A nanobody against a Salibacter glyoxalase

The surface covered by this nanobody was one face of a target helix and the loop leading into it, where hydrophobic side chains lay among lysines, asparagines and a glutamate. The target was a glyoxalase from Salibacter, possibly a single domain of it. All structures and binding effects described here were computed, and none was measured in a laboratory.

Target: MKRDNELMRIRGIESDDSQKDLESFIEMRLRPTIVFQKPILISLIRHYVKERKTNFNAFNQKVQKNIVKEFFQGEKELRKMLIQSVIGLFTINELETYYKYSTRLDTEINDYIKTEIVNNIEQLY

Starting nanobody: QVQLVESGGGLVQVGGSLRLSCVVSGSISRNDFVGWYRQAPGKRREMVADIFSDGDTDYAGSVKGRFTISRDNAKKTSYLQMNNVKPEDTGVYYCRLYYFSDYWGQGTQVTVSS

Co-folded model of the target and the binder:
């Protein structure tokens, strides 16, 4: 598939059979995709936070981190938007694997992104 | 409608202790972020302590180690335990709910006398 070959190439993913083992899929397909998409994910989160907490930058970093944690816990719309942004870069075969394990993979996506943002809160400025 | 009512303020001697309470009256559906703030005459209102929905806390440097924030969700009450108070702790103390809502209490006066 022309689209799928290009998506693997731009993500730096070699063609192998990592999709048969969930842990291998997380390591070799999911995480590289999140890393590739990171600038977009940061921009989406920054915009989402600023629309809902317009004075976000005025809080100290401890409060800012807790605001972000609460967004990830309580904002289903945010979690869905981030997940769709990541899986939108999947090949058809990767997407089939995602649907098979979606509960676990959704958790992996949101936890990875939340941890990255909380540990580097200044990226939302 | 939600209202926050502070209590426990008053006169306290330097080095003494005082416990402030903030009771939420009305219906709330979840644990909010709770902040305690204070304002001395002629100064800006400043953060003193926060307790977040998961129980994590934060303190202003000037009160760290002396003040403790806590909450009792069953009683819809937060507490600010003030130990080893100093003259600079004098001011009006306000509680606030501020993540899911945006409510302030009316304030309670704390005066530290030498």
């Amino acid at each position: 598939m022309k689209r799928d070959n290009e998506l693997m190439r731009i993500r730096g993913i070699e063609s192998d059979d990592s999709q048969k083992d969930l842990e291998s899929f997380i390591e070799m397909r999911l995480r590289p995709t999140i890393v590739f998409q990171k600038p977009i994910l940061i921009s989406l989160i920054r915009h989402y936070v600023k629309e809902r907490k317009t004075n976000f930058n005025a809080f100290n970093q401890k409060v800012q981190k807790n605001i972000v944690k609460e967004f990830f816990q309580g904002e289903k719309e945010l979690r869905k938007m981030l997940i769709q942004s990541v899986i939108g870069l999947f090949t058809i075969n990767e997407l089939e694997t995602y649907y098979k394990y979606s509960t676990r993979l959704d958790t992996e996506i949101n936890d990875y992104i939340k941890t990255e943002i909380v540990n580097n809160i200044e990226q939302l400025y | 409608q939600v209202q926050l009512v502070e209590s426990g303020g008053g006169l306290v001697q330097v080095g003494g202790s005082l416990r402030l309470s903030c009771v939420v009256s009305g219906s709330i559906s979840r644990n909010d972020f709770v902040g305690w703030y204070r304002q001395a005459p002629g100064k800006r209102r400043e953060m003193v302590a926060d307790i977040f929905s998961d129980g994590d806390t934060d303190y202003a440097g000037s009160v760290k180690g002396r003040f403790t924030i806590s909450r009792d969700n069953a009683k819809k009450t937060s507490y600010l335990q003030m130990n080893n108070v100093k003259p600079e702790d004098t001011g009006v103390y306000y509680c606030r709910l501020y993540y899911f809502s945006d409510y302030w209490g009316q304030g309670t006066q704390v005066t530290v006398s030498s």

Numbering is sequential along each chain and follows no antibody scheme. At the start, the binder's F33 in CDR1 lay against the target's N66, I67 and E70. CDR2 reached target residues from N60 to E70, with binder D56 forming a salt bridge to K62, while CDR3 met the target's K53, F59, V63, I67 and E70. Each candidate was made from the best design so far, the incumbent, and compared with it. Mutations always refer to the binder.

The first candidate was F100->I, in CDR3, where the phenylalanine rested against the target's E70. Were the binder to take on this mutation, the predicted result would be essentially no change in binding, so the starting design stayed. The isoleucine left E70 and only grazed the target's K53. A plain phenyl ring beside a carboxylate had probably been contributing little.

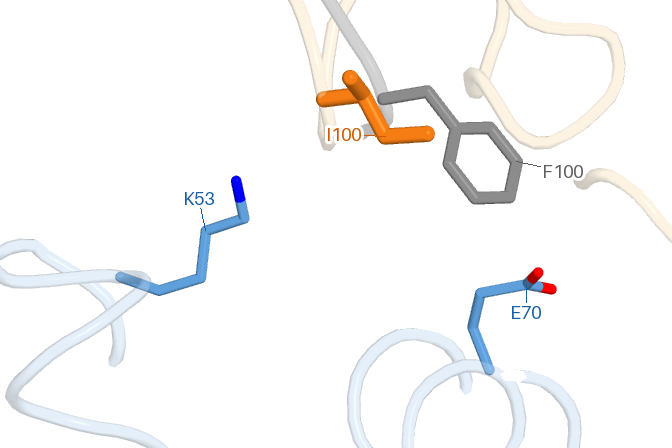
F100->I near the target's K53 and E70, with the old side chain in gray, the new one in orange and target residues in blue. Dashes in these pictures mark polar contacts in a single prediction; the text follows the consensus of the predictions, so the two can differ.

Next came F52->W in CDR2, replacing a ring that packed against the target's V63 and N66. Introduced into this binder, it was a large predicted setback and was discarded. The variant had no reliable bound pose, so there were no new contacts to read. The indole may have been too bulky for the space against the helix.

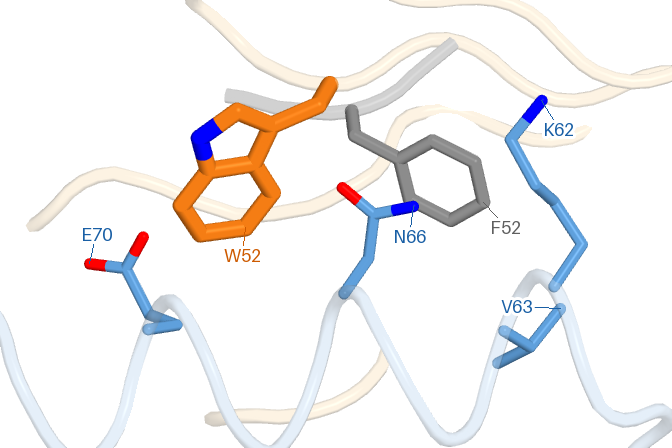
F52->W laid onto the earlier design's pose, with target K62, V63, N66 and E70.

F100->Y added a hydroxyl to the CDR3 ring lying on the target's E70. Introducing it into the binder greatly increased the predicted affinity, and this candidate became the incumbent. The tyrosine kept the packing and added a hydrogen bond to E70. Elsewhere, binder D54 gained a salt bridge to target K69, and binder Y99 reached target F71. The likely benefit was a donor placed where the carboxylate could accept it, perhaps settling the neighboring residues too.

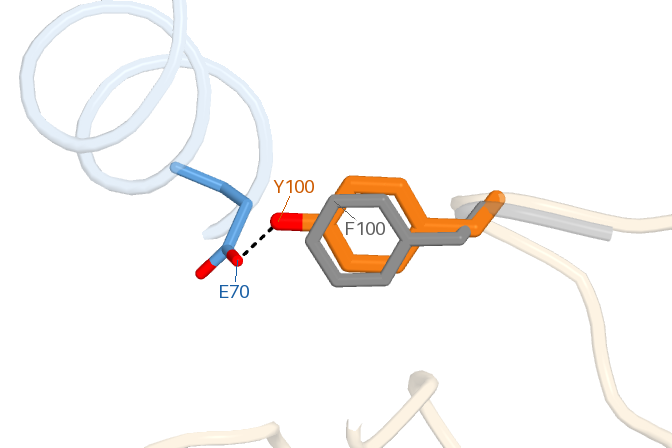
F100->Y beside the target's E70.

Y99->F removed the hydroxyl from the adjacent CDR3 residue, which packed against the target's K53, I67, E70 and F71 and hydrogen-bonded to K53 through its backbone. For this variant the computed affinity improved, and F99 was carried forward with Y100. All of the position's contacts survived, although the bridge from binder D54 to target K69 disappeared. The hydroxyl had shown no bond to the target, so removing it plausibly spared the cost of burying a polar group near I67 and F71.

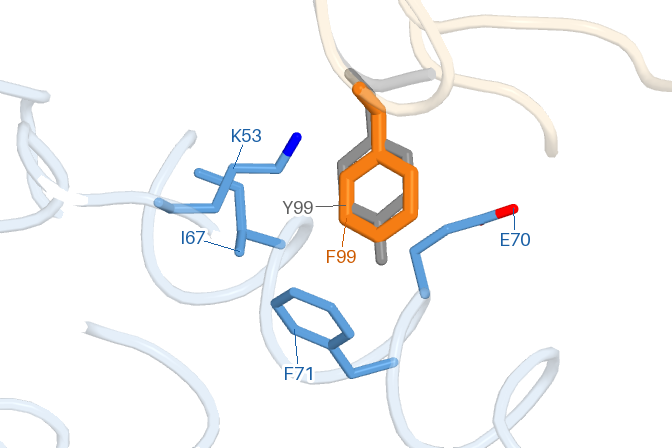
Y99->F among the target's K53, I67, E70 and F71.

Y98->L changed the CDR3 residue that covered the target's F59 and V63. The prediction here was that binding went down, and the incumbent was kept. The leucine made a backbone hydrogen bond to target K53 but no longer packed on F59 or V63, and binder D56 lost its hydrogen bond to target N66. The shorter side chain apparently could not span the hydrophobic patch as the ring had.

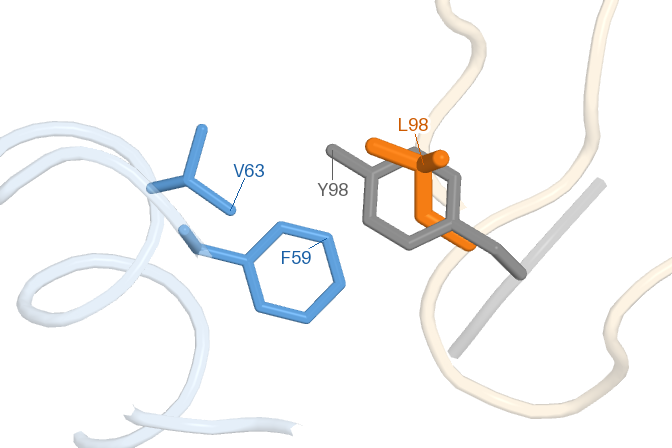
Y98->L with the target's F59 and V63.

Y100->F took the hydroxyl back off the residue that both packed on and hydrogen-bonded to the target's E70. Introducing it was expected to lower binding, so the tyrosine stayed. The ring still lay on E70 without the bond, and a new contact between binder F52 and target K62 did not compensate. This reversal supported the idea that the hydroxyl was the useful feature at position 100.

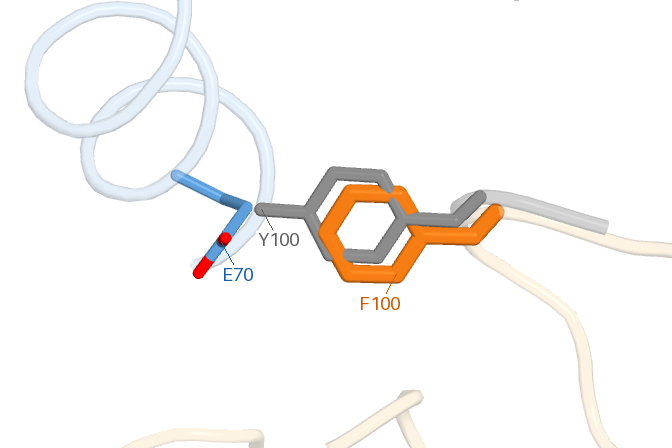
Y100->F beside the target's E70.

R30->Y, in CDR1, replaced an arginine that only brushed the target's G74. Were the binder to adopt it, the modelled result would be about the same binding, and it was not kept. The tyrosine found no lasting contact, as suited a position at the rim of the interface. The bridge from binder D54 to target K69 reappeared without an evident benefit.

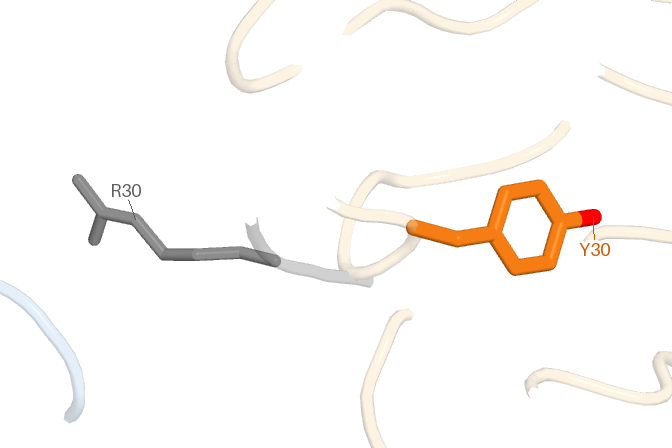
R30->Y with the old binder laid onto the new pose and no target residue close enough to be drawn.

F33->W enlarged the CDR1 ring that sat on the target's N66, I67 and E70. Introduced into the incumbent, it was a setback for predicted binding and was dropped. The tryptophan retained that packing and added a hydrogen bond to E70, but binder Y98 came off the target's F59 and V63. The bigger ring may have disturbed the seating of CDR3, costing more than the new bond returned.

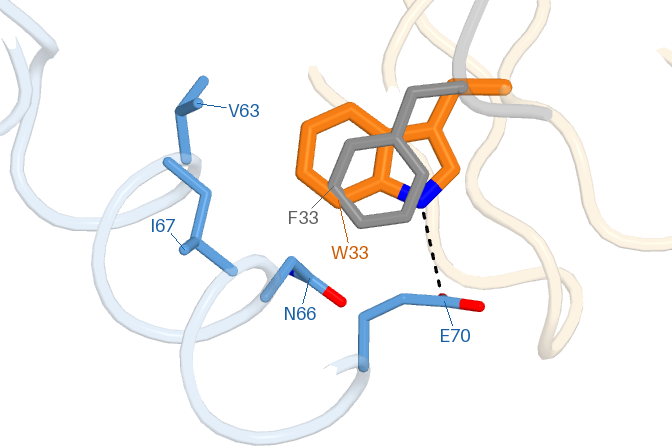
F33->W with the target's V63, N66, I67 and E70.

F52->W was then tried in the binder that now carried F99 and Y100, where F52 still packed against the target's V63 and N66. Introducing it sharply decreased the computed affinity, and the incumbent stood. Once more no dependable pose emerged. The changes in CDR3 had apparently done nothing to make room for an indole in CDR2.

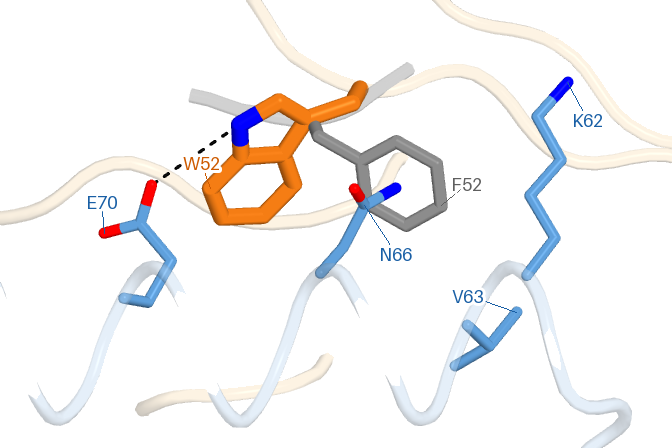
F52->W with the target's K62, V63, N66 and E70.

S53->F replaced the CDR2 serine that hydrogen-bonded to the target's E70. For this variant the predicted affinity declined steeply, and the serine was retained. The complex could not be modelled with confidence. Phenylalanine both removed a donor and brought a large nonpolar group toward a charged residue, and either change could have been responsible.

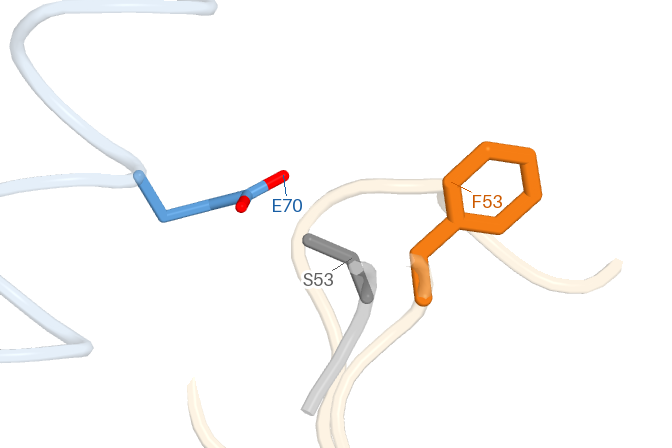
S53->F laid onto the earlier design's pose, with the target's E70.

D50->N exchanged an acid for an amide at a CDR2 position that made only glancing contact with the target's V63. The computed call was that binding went up, and this became the incumbent, carrying N50, F99 and Y100. The asparagine touched V63 just as lightly, so the contacts did not explain the gain. One possibility was that a negative charge had been costly to shield from water near that hydrophobic residue.

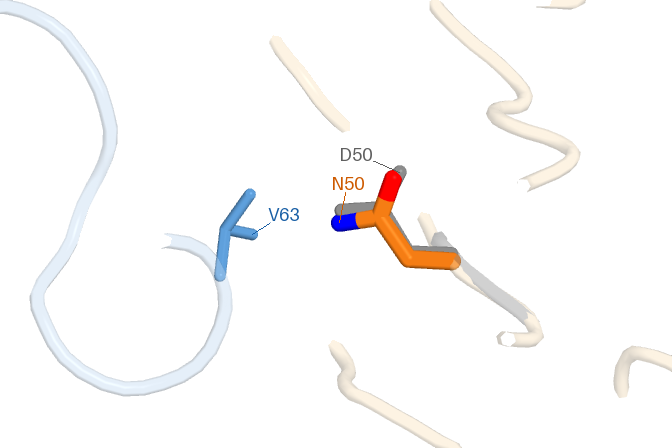
D50->N near the target's V63.

F99->H put an imidazole in place of the CDR3 ring that contacted the target's K53, I67, E70 and F71. Introducing it was predicted to lower binding severely, and it was rejected. No trustworthy pose was found. A smaller, polar ring was probably a poor partner for I67 and F71, in keeping with the earlier preference for phenylalanine over tyrosine.

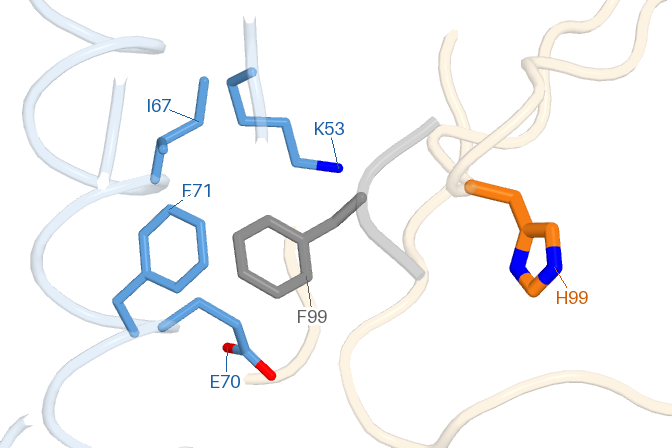
F99->H laid onto the earlier design's pose, with target K53, I67, E70 and F71.

D54->S altered a CDR2 aspartate that, in this incumbent, merely skimmed the target's N66. Were the binder to take it on, the expected result would be no appreciable change in binding, so D54 remained. The serine skimmed N66 in the same way. This suggested that the aspartate's intermittent salt bridge to target K69 had been dispensable.

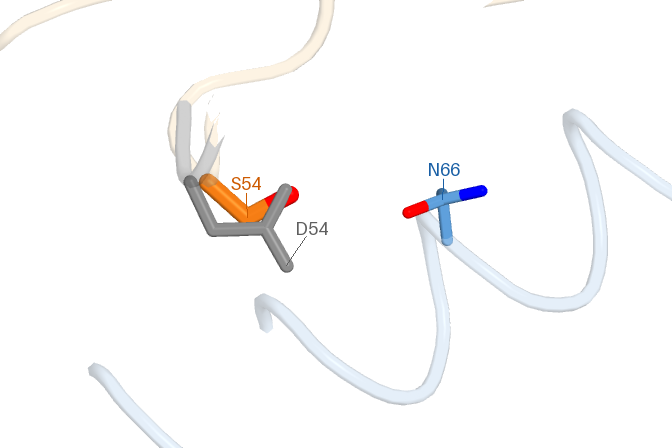
D54->S near the target's N66.

F99->W placed a larger aromatic where the phenylalanine met the target's K53, I67, E70 and F71. Introduced into this binder, it was a major setback for modelled binding and was not adopted. The tryptophan kept I67 and F71 and reached the target's V49, R52, T54, F56 and F59, but it lost E70 and K53, including the backbone hydrogen bond. It seemed to have lodged in a different position, where wider contact did not make up for the original fit.

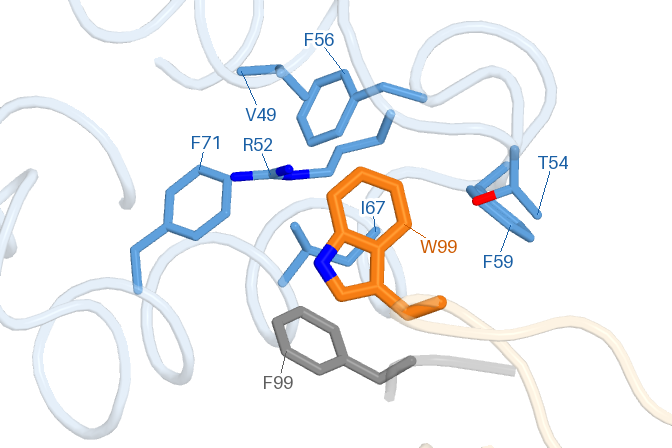
F99->W with the target's V49, R52, T54, F56, F59, I67 and F71.

N50->I made the CDR2 residue on the fringe of the target's V63 hydrophobic. Introducing it left the predicted affinity about unchanged, and N50 stayed. The isoleucine was likewise hardly in contact with V63, while binder Y98 gave up packing on V63 and gained it on target K53. Since an amide and a hydrocarbon served about equally, the earlier gain here probably came from removing the charge.

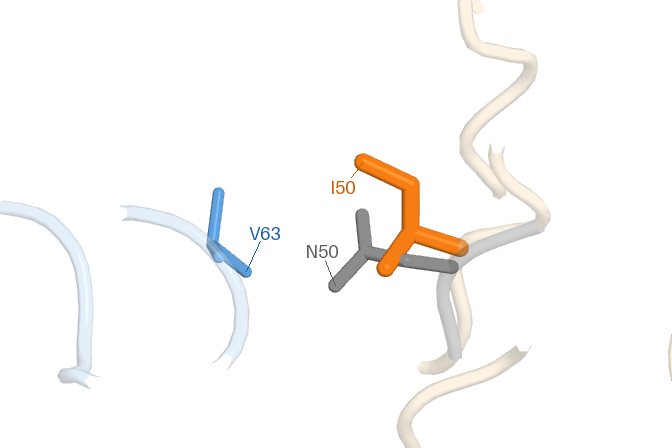
N50->I near the target's V63.

F52->L substituted a smaller, aliphatic side chain for the CDR2 ring on the target's V63 and N66. For this variant the computed affinity fell a long way, and the incumbent was unchanged. It yielded no convincing bound structure. With both leucine and tryptophan faring badly, the site appeared to need the size and flat shape of a phenyl ring, and hydrophobicity alone was not enough.

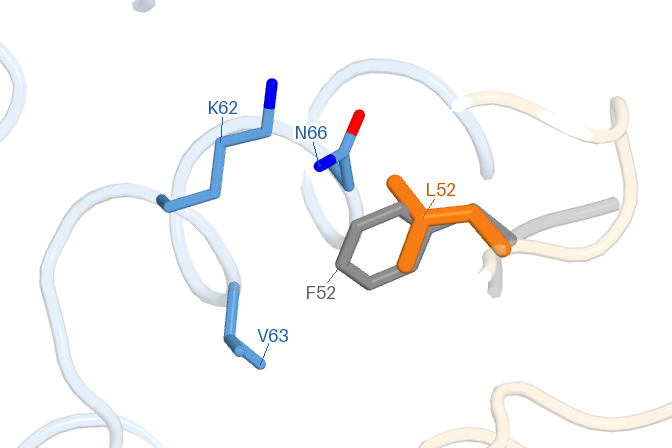
F52->L with the target's K62, V63 and N66.

F33->Y added a hydroxyl to the CDR1 ring packed against the target's N66, I67 and E70. The prediction was that binding went down, so F33 was kept. The tyrosine hydrogen-bonded to E70 and to the backbone of N66 and I67 but stopped packing on I67, while binder F52 picked up target K62. As with tryptophan, added hydrogen bonds came with lost hydrophobic packing, which seemed to matter more here.

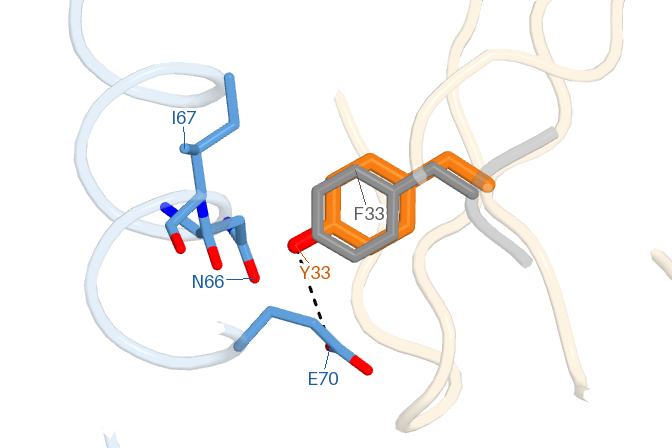
F33->Y with the target's N66, I67 and E70.

F99->L replaced the CDR3 ring that packed on the target's K53, I67, E70 and F71 and whose backbone bonded to K53. Introducing it was expected to lower binding, and it was set aside. The leucine still packed on I67, E70 and F71 but lost both the packing and the bond at K53, and binder F52 gained contact with target K62. Its nonpolar character probably made it less damaging than histidine, but it lacked the ring's reach.

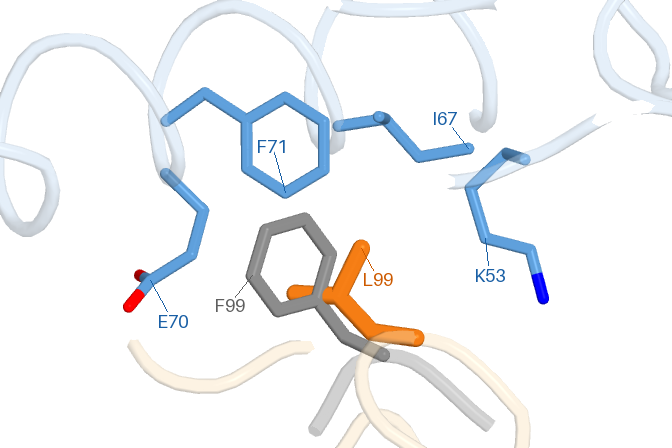
F99->L among the target's K53, I67, E70 and F71.

The best design overall carried D50->N/Y99->F/F100->Y. Its predicted binding was far better than that of the starting nanobody, and its interface was modelled with confidence.

Final nanobody: QVQLVESGGGLVQVGGSLRLSCVVSGSISRNDFVGWYRQAPGKRREMVANIFSDGDTDYAGSVKGRFTISRDNAKKTSYLQMNNVKPEDTGVYYCRLYFYSDYWGQGTQVTVSS

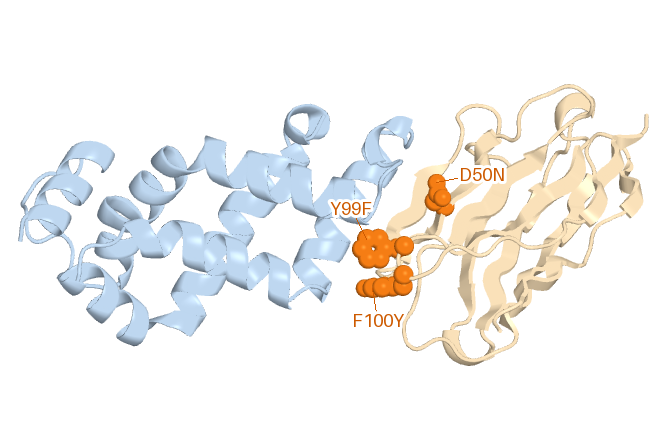
The whole final complex, with the target in pale blue, the binder in pale orange and the side chains that differ from the start as orange spheres.

For this target, the predictions favored a binder with closely fitted aromatic rings over the hydrophobic patch: phenylalanine at 33 against target I67, at 52 against V63 and N66, and at 99 between K53, I67 and F71, with tyrosine at 98 over F59 and V63. They favored hydrogen-bond donors for the target's E70, supplied by binder S53 and Y100, and an uncharged residue at binder position 50. Binder D56, T57 and D58 held the target's K62 and N60 in the final model but were never varied, while positions 30 and 54 tolerated the substitutions tried.

The predictions argued against tryptophan at 33, 52 or 99, leucine at 52, 98 or 99, polar rings at 33 or 99, and phenylalanine at 53. An added hydrogen bond was favored when the existing packing stayed intact, and disfavored when that packing was given up.